The target was a scytalone dehydratase-like domain-containing protein from Dikarya, or possibly one domain of it, with the sequence: MASQQPTFQDVLGCQEALYEWAESYDTKDWDRLAKCIAPTLRIDYRSFLDKLWEAMAADEFIQMASSPHFLGNKRIKTQHFVGGAVRWTKTSDTDMVGYHQMRVAHQKYEDEELTRVAVKGHAHGMATVQYRKVDGTWKFAGIEPGIRWSEYDYDKIFQPDGTA

The starting design was an 85-residue minibinder with the sequence: NDDGEDTTPEGRVRNAVLSYLFRRFLRAFRAGDLRGQKAAMRRMLDFPITPVGLYLARRKRRNDGDPVVQAAVNQAVLLLSLLAF

Predicted structure:
């Protein structure tokens, strides 16, 4: 009976895709992001917003992440610190799921000179990440985020600028 | 336009729908109804994120003296923040 156990190479390939995703976000390198994601992604926000994109196009995912209201805001610096998965599940020869601890540090600066911090806030939790093997290379293919708690002024990081 | 309001016919329709959805969101926010808040935000995400973000920013700017609207916009942005995760 054939095993659905991940190989060592499967795990290494998926971890590299996750690292490239995190580095792309943290350096705002959207061309790099395009190289590490699958052509379509499963974006599962059902537990948070009751919203599921079954097959979001990669360019739509990049446009979402790079929005000036999110990570396209050059005054916001981040670090997506990703842990090794507490569990791996291989659902087909080309499909993997990783269950990861994750925390994301944020600093929003007063302006684009990035010299004076206006707000800092961090989110902590888990991410369930989908991976797909595309042309022999594992790609980041989806995410279900799970923020368990946050600290400092996380709720202010992505607030739009107001008169107050 | 300079305040981020799209005045084309398509932009006016989108902004009218977003205004309706934000009024529903605000009603749920005042009632402490998280499920209603999430339902309204889910429908807003039928539009691309940039127009939604622009709408919320404009609503916050235009309601500086209304602390309930300020808090409601902040809650809406918090619910969307996972998109940047």
């Amino acid at each position: 009976m054939a095993s659905q156990q991940p190989t060592f190479q499967d795990v290494l390939g998926c971890q590299e895709a996750l690292y490239e995703w995190a580095e792309s976000y943290d350096t705002k390198d959207w061309d790099r992001l395009a190289k590490c994601i699958a052509p379509t992604l499963r974006i599962d926000y059902r537990s948070f917003l009751d919203k599921l994109w079954e097959a979001m196009a990669a360019d739509e995912f990049i446009q979402m992440a790079s929005s000036p209201h999110f990570l396209g805001n050059k005054r916001i610096k981040t670090q997506h610190f990703v842990g090794g998965a507490v569990r791996w599940t291989k659902t087909s020869d080309t499909d993997m799921v990783g269950y990861h601890q994750m925390r994301v540090a944020h600093q929003k600066y007063e302006d684009e000179e990035l010299t004076r911090v206006a707000v800092k806030g961090h989110a902590h939790g888990m991410a369930t990440v989908q991976y797909r093997k595309v042309d022999g290379t594992w790609k980041f293919a989806g995410i279900e985020p799970g923020i368990r708690w946050s600290e400092y002024d996380y709720d202010k990081i992505f607030q739009p600028d107001g008169t107050a | 336009n300079d305040d981020g309001e799209d005045t084309t016919p398509e932009g006016r329709v989108r902004n009218a729908v977003l205004s309706y959805l934000f009024r529903r969101f605000l009603r749920a926010f005042r009632a402490g109804d998280l499920r209603g808040q999430k339902a309204a935000m889910r429908r807003m995400l039928d539009f691309p994120i940039t127009p939604v973000g622009l709408y919320l920013a404009r609503r916050k700017r235009r309601n500086d003296g209304d602390p309930v609207v300020q808090a409601a916009v902040n809650q809406a942005v918090l619910l969307l923040s996972l998109l940047a995760f």

The site on the target combined nonpolar and polar surfaces. One stretch of the chain contributed Tyr45, Phe48, Leu49 and Trp53, together with the charged Asp50 and Lys51. Another contributed Met64, Ala65 and a loop running from Ser67 to Leu71. Strand residues, including Met102, Val104, Ala123 and Ile147, also took part, as did several residues from Tyr154 to Thr163 near the C-terminus.

All structures and all effects on binding described here came from computation, not experiment. Each step made one substitution in the working design, the best variant up to that point, and was judged against it.

## Step 1: A84F

The substitution A84F, in helix 4 of the binder, outperformed the starting design in silico. The starting design could not be placed reliably on the target, whereas in the variant Phe84 rested against the target's Met64, Ala65 and Phe70. An aromatic ring can cover nonpolar surface beyond the reach of a methyl group, and this probably gave the helix an anchor. The variant became the working design.

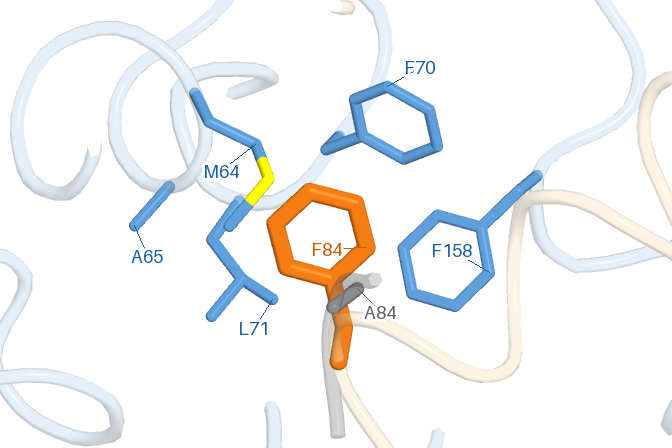
A84F is shown with the old side chain in gray, the new one in orange, and target residues Met64, Ala65, Phe70, Leu71 and Phe158 in blue. The close-ups each come from a single predicted structure, whose polar contacts are dashed; the text follows the consensus of the predictions, so the two can differ.

## Step 2: L45K

In helix 2, L45K was predicted to destabilize the complex severely. The binder's Leu45 had lain against the target's Lys51 and Trp53 and made a backbone hydrogen bond to Lys51. With lysine in its place, no dependable binding arrangement emerged. A likely reason was that a positive charge suited neither the tryptophan ring nor the neighbouring lysine. Leu45 was retained.

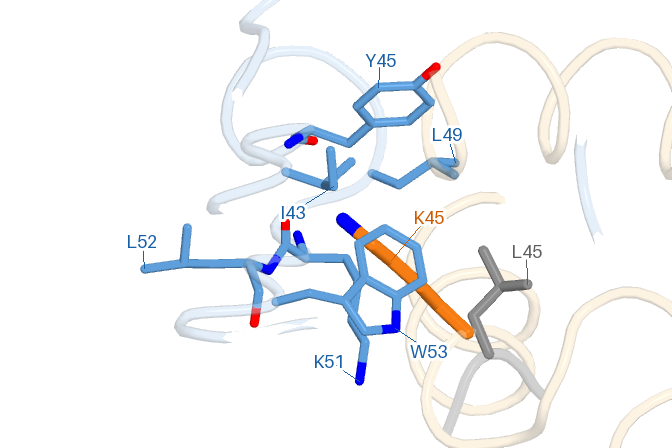
The L45K variant is laid onto the earlier design's pose, near target residues including Leu49, Lys51 and Trp53.

## Step 3: L78Y

The predicted effect of L78Y, in helix 4, was positive. Both leucine and tyrosine contacted the target's Tyr154 and Asp155, but a broad ring bearing a hydroxyl may have better matched this partly aromatic, partly polar surface. Elsewhere, binder Phe85 gained contact with target Ala123, while binder Leu82 lost contact with target Ile147. Tyr78 was carried forward alongside Phe84.

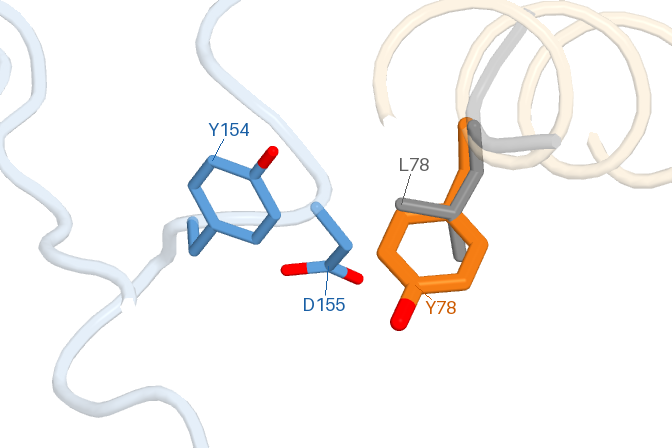
L78Y is shown beside target residues Tyr154 and Asp155.

## Step 4: A31R

A31R, in helix 1, left predicted binding essentially unchanged. Neither alanine nor arginine made a persistent contact with the target, so the added length and charge presumably had little to act on. The working design kept Ala31.

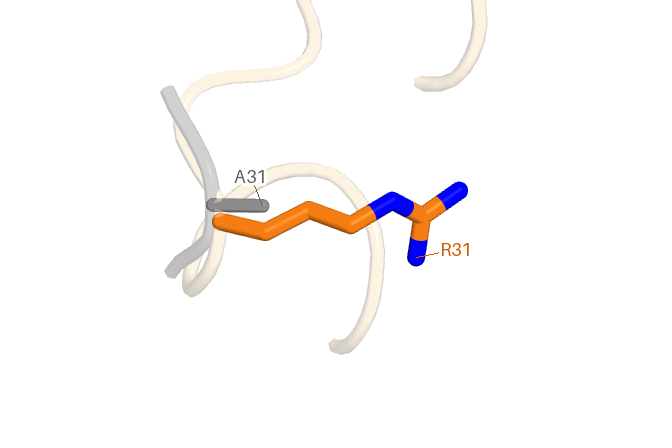
A31R is shown with no target residue close enough to be drawn.

## Step 5: L82V

The helix 4 variant L82V performed about as well as the working design in silico. Leu82 had made a backbone hydrogen bond to the target's Tyr45 and nestled among Tyr45, Phe48 and Tyr154. Valine preserved the bond and the contacts with Tyr45 and Phe48, and exchanged Tyr154 for Ile147. The trade appeared roughly even, and Leu82 stayed.

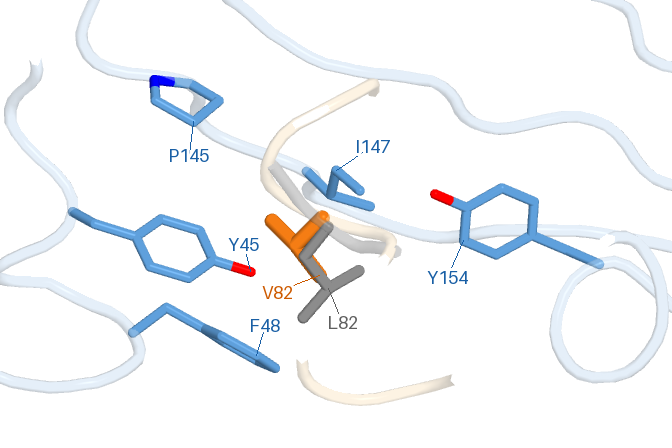
L82V is shown among target residues Tyr45, Phe48, Pro145, Ile147 and Tyr154.

## Step 6: S81M

S81M, also in helix 4, had a negative predicted effect. Serine had touched the target's Phe158, and methionine reached Tyr154 as well, while binder Phe84 gained a backbone hydrogen bond to target Tyr45. However, the binder's Ile49 and Leu80 both lost contact with target Phe70, and its Tyr78 parted from target Tyr154. The longer side chain may have made room for itself at the expense of the surrounding packing. It was not adopted.

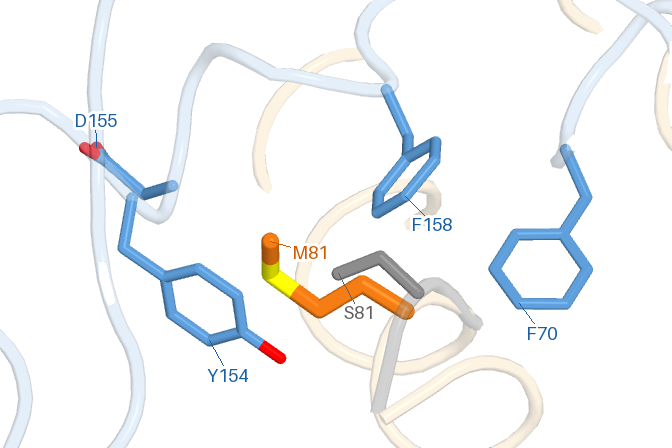
S81M is shown with target residues Phe70, Tyr154, Asp155 and Phe158.

## Step 7: V77I

With V77I in helix 4, the binder underperformed in silico. Isoleucine met the same target residues as valine, Phe158 and Pro160, but the binder's Lys60 no longer reached Pro160. The extra carbon thus found no new partner and may have disturbed an already close fit. Val77 remained.

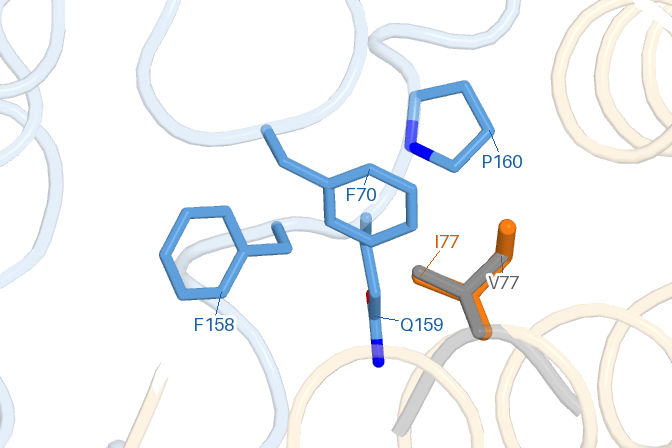
V77I is shown against target residues Phe70, Phe158, Gln159 and Pro160.

## Step 8: R42M

The helix 2 substitution R42M was predicted to destabilize the complex. Arginine and methionine both lay along the target's Asp50 and Lys51, so the contacts alone did not explain the result. One possibility was that the neutral side chain gave up an electrostatic attraction to Asp50. Arg42 was kept.

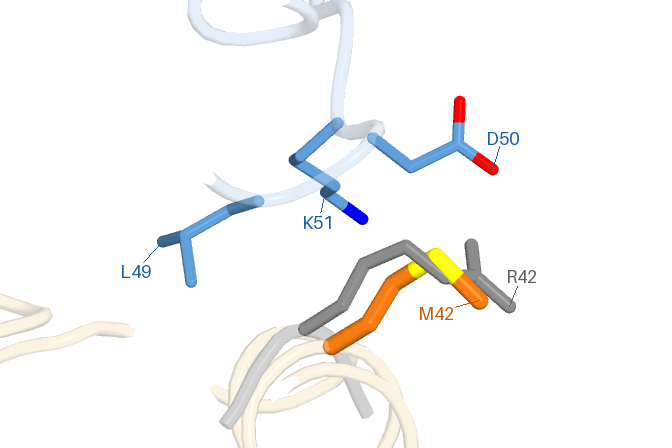
R42M is shown next to target residues Leu49, Asp50 and Lys51.

## Step 9: Y78N

Y78N, in helix 4, underperformed the working design in silico. Tyr78 had covered the target's Tyr154 and Asp155, whereas asparagine only grazed Asp155. Taken with the earlier comparison against leucine, this suggested that the position needed a side chain large enough to span both residues, and that polarity alone was insufficient. Tyr78 stayed in place.

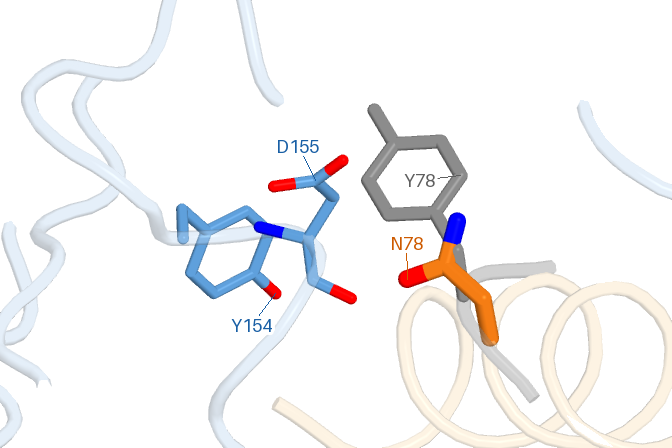
Y78N is shown with target residues Tyr154 and Asp155.

## Step 10: F84Y

For F84Y, at the end of helix 4, the predicted effect was negative. In the working design, Phe84 contacted the target's Met64, Ala65, Phe70 and Leu71 and made a backbone hydrogen bond to His80. Tyrosine kept Met64 and Phe70 and formed a hydrogen bond to the Met64 backbone, but lost the other interactions. Binder Arg61 also came into contact with target Thr163. The hydroxyl probably shifted the ring within a largely nonpolar recess, at a cost the new interactions did not repay. Phe84 was retained.

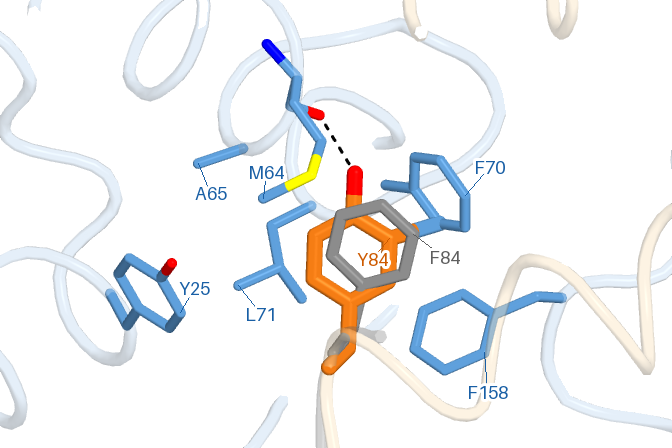
F84Y is shown among target residues Tyr25, Met64, Ala65, Phe70, Leu71 and Phe158.

## Step 11: K38L

K38L, in helix 2, had a strongly negative predicted effect. Both side chains leaned on the target's Phe48 and Leu49, but only lysine could donate a hydrogen bond to the Phe48 backbone. Contacts also shifted at the binder's C-terminus, where Leu83 moved from target Trp53 to Met64, and Phe85 from target Ala123 to Ala127. The lost bond and this rearrangement may both have contributed. The working design kept Lys38.

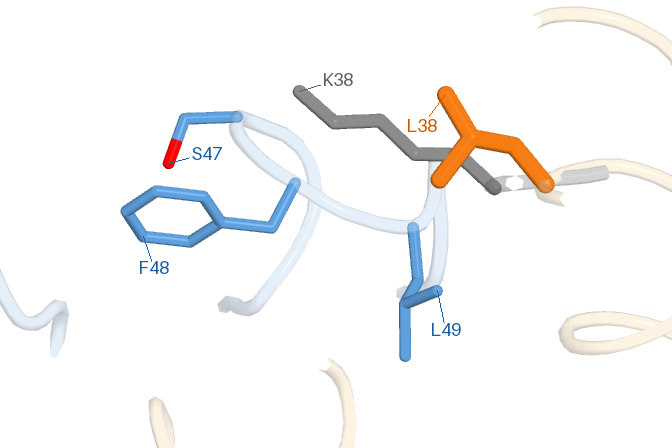
K38L is shown beside target residues Ser47, Phe48 and Leu49.

## Step 12: V77L

Introducing V77L into helix 4 was predicted to destabilize the complex. Leucine maintained valine's contact with the target's Pro160 but not with Phe158. Binder Arg42 left target Asp50 and sat close to the like charge of Lys51, while binder Ile49 and Phe85 lost target Phe70 and Ala123, respectively. New contacts from binder Ser81 to target Phe70 and from binder Leu83 to target Met64 apparently did not compensate. As with isoleucine, a larger side chain seemed to fit less well, and Val77 was kept.

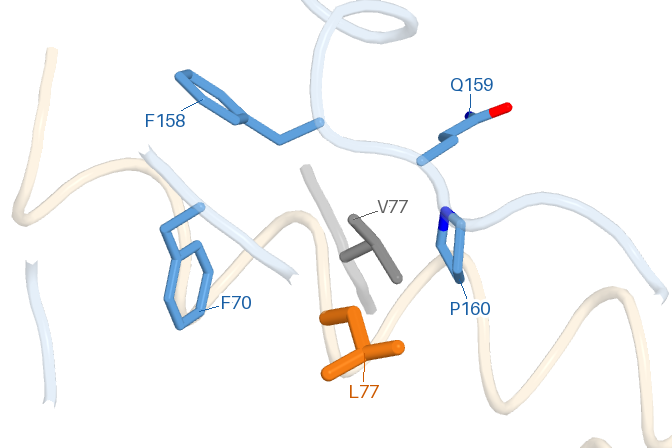
V77L is shown near target residues Phe70, Phe158, Gln159 and Pro160.

## Step 13: L83V

The variant carrying L83V in helix 4 underperformed in silico. Like leucine, valine made a backbone hydrogen bond to the target's Tyr45 and touched both Tyr45 and Trp53. The only contact lost was between binder Tyr78 and target Tyr154. The shorter, β-branched valine may have fitted less snugly or been less favorable in the helix, although the contacts did not settle this. Leu83 remained.

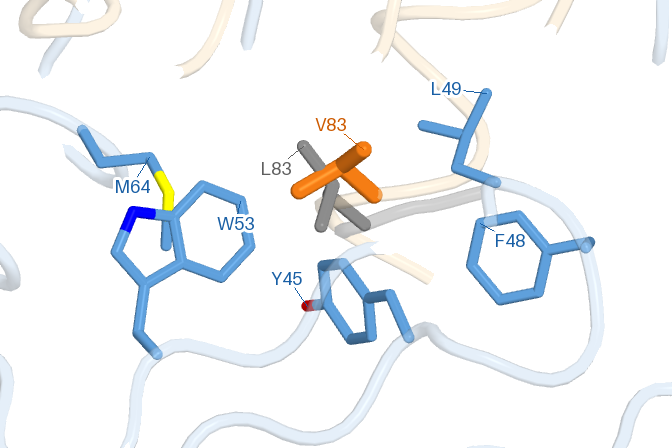
L83V is shown with target residues Tyr45, Phe48, Leu49, Trp53 and Met64.

## Step 14: D64A

The predicted effect of D64A, in the loop between helices 3 and 4, was about neutral. Aspartate had no lasting target contact in this comparison, and alanine merely brushed the target's Gly162. Binder Arg42 gained a hydrogen bond to the backbone of target Asp50, without evident benefit. The substitution was not carried forward.

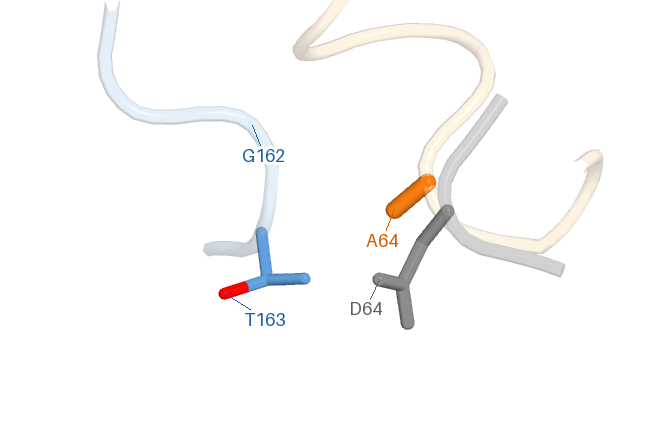
D64A is shown near target residues Gly162 and Thr163.

## Step 15: L45E

L45E, in helix 2, underperformed by a wide margin in silico. Leu45 had rested on the target's Trp53, and the glutamate variant could not be positioned on the target with confidence. Since lysine had behaved similarly, the likely problem was the replacement of a hydrophobic contact by a charge of either sign. Leu45 was again retained.

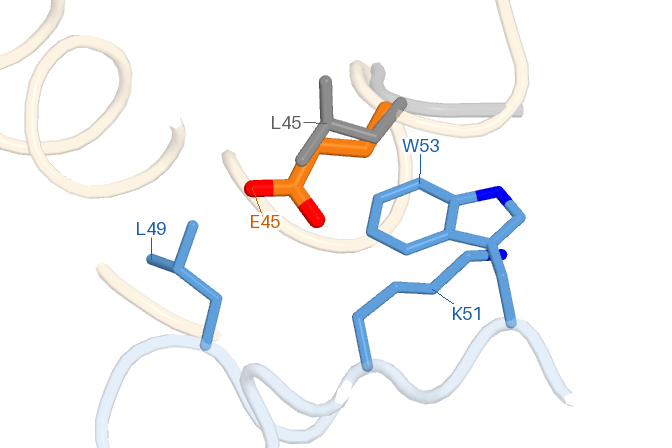
L45E is shown with target residues Leu49, Lys51 and Trp53.

## Step 16: L54D

In helix 3, L54D was predicted to stabilize the complex greatly. Leucine had simply lain against the target's His69, whereas Asp54 hydrogen-bonded to it through both side chain and backbone. The binder's Val77 and Ser81 also gained contact with the adjacent target residue, Phe70. A carboxylate is a good partner for a histidine ring, and this pairing may have seated the binder more closely against the target loop. Asp54 joined the working design.

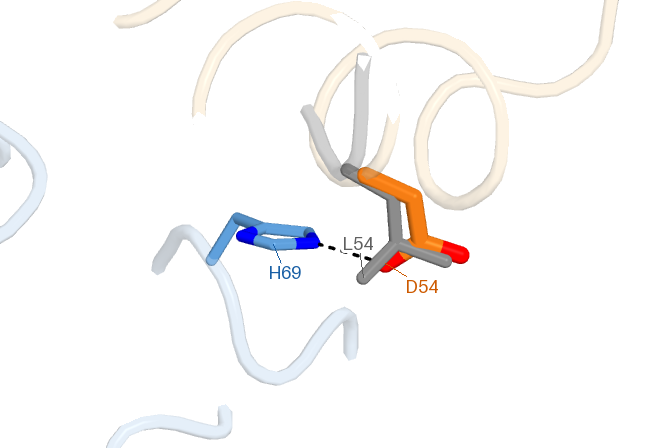
L54D is shown beside target residue His69.

## The final design

The best design overall combined L54D, L78Y and A84F, and far outperformed the starting design in silico. Its sequence was: NDDGEDTTPEGRVRNAVLSYLFRRFLRAFRAGDLRGQKAAMRRMLDFPITPVGDYLARRKRRNDGDPVVQAAVNQAVYLLSLLFF

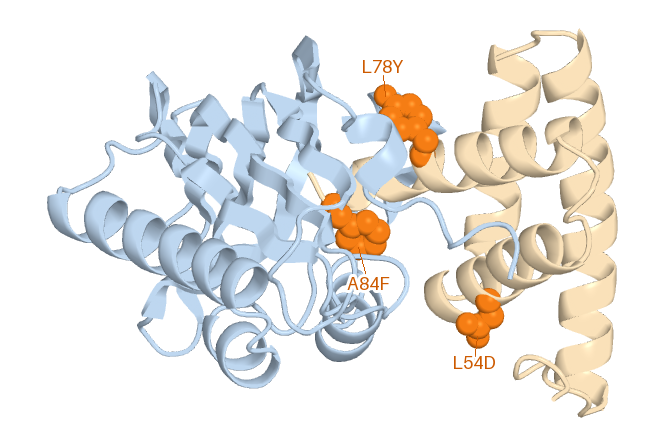
The whole final complex is shown with the target in pale blue, the binder in pale orange, and the side chains that differ from the start as orange spheres.

Helix 4 carried much of this confidently predicted interface. The predictions favored phenylalanine at binder position 84, against the target's Met64, Ala65, Phe70 and Leu71, and tyrosine at position 78, across the target's Tyr154 and Asp155. They preferred compact side chains at positions 77 and 81, valine and serine, and leucine at 83, while position 82 accepted leucine or valine. In the final model, the backbones of binder Leu79, Leu82 and Leu83 hydrogen-bonded to target Tyr45, and the binder's terminal Phe85, which was never varied, lay against the target's strands.

Beyond that helix, the predictions favored a hydrophobic leucine at binder position 45 for target Trp53, a hydrogen-bonding aspartate at 54 for target His69, and the long, basic Lys38 and Arg42 along the target's Leu49 to Lys51. Binder positions 31 and 64 were indifferent to the substitutions tried. The changes most strongly disfavored were a charge at position 45 and leucine in place of Lys38. The predictions also argued against added bulk at 77 or 81, small side chains at 78, 83 or 84, a hydroxyl on the ring at 84, and neutral methionine at 42.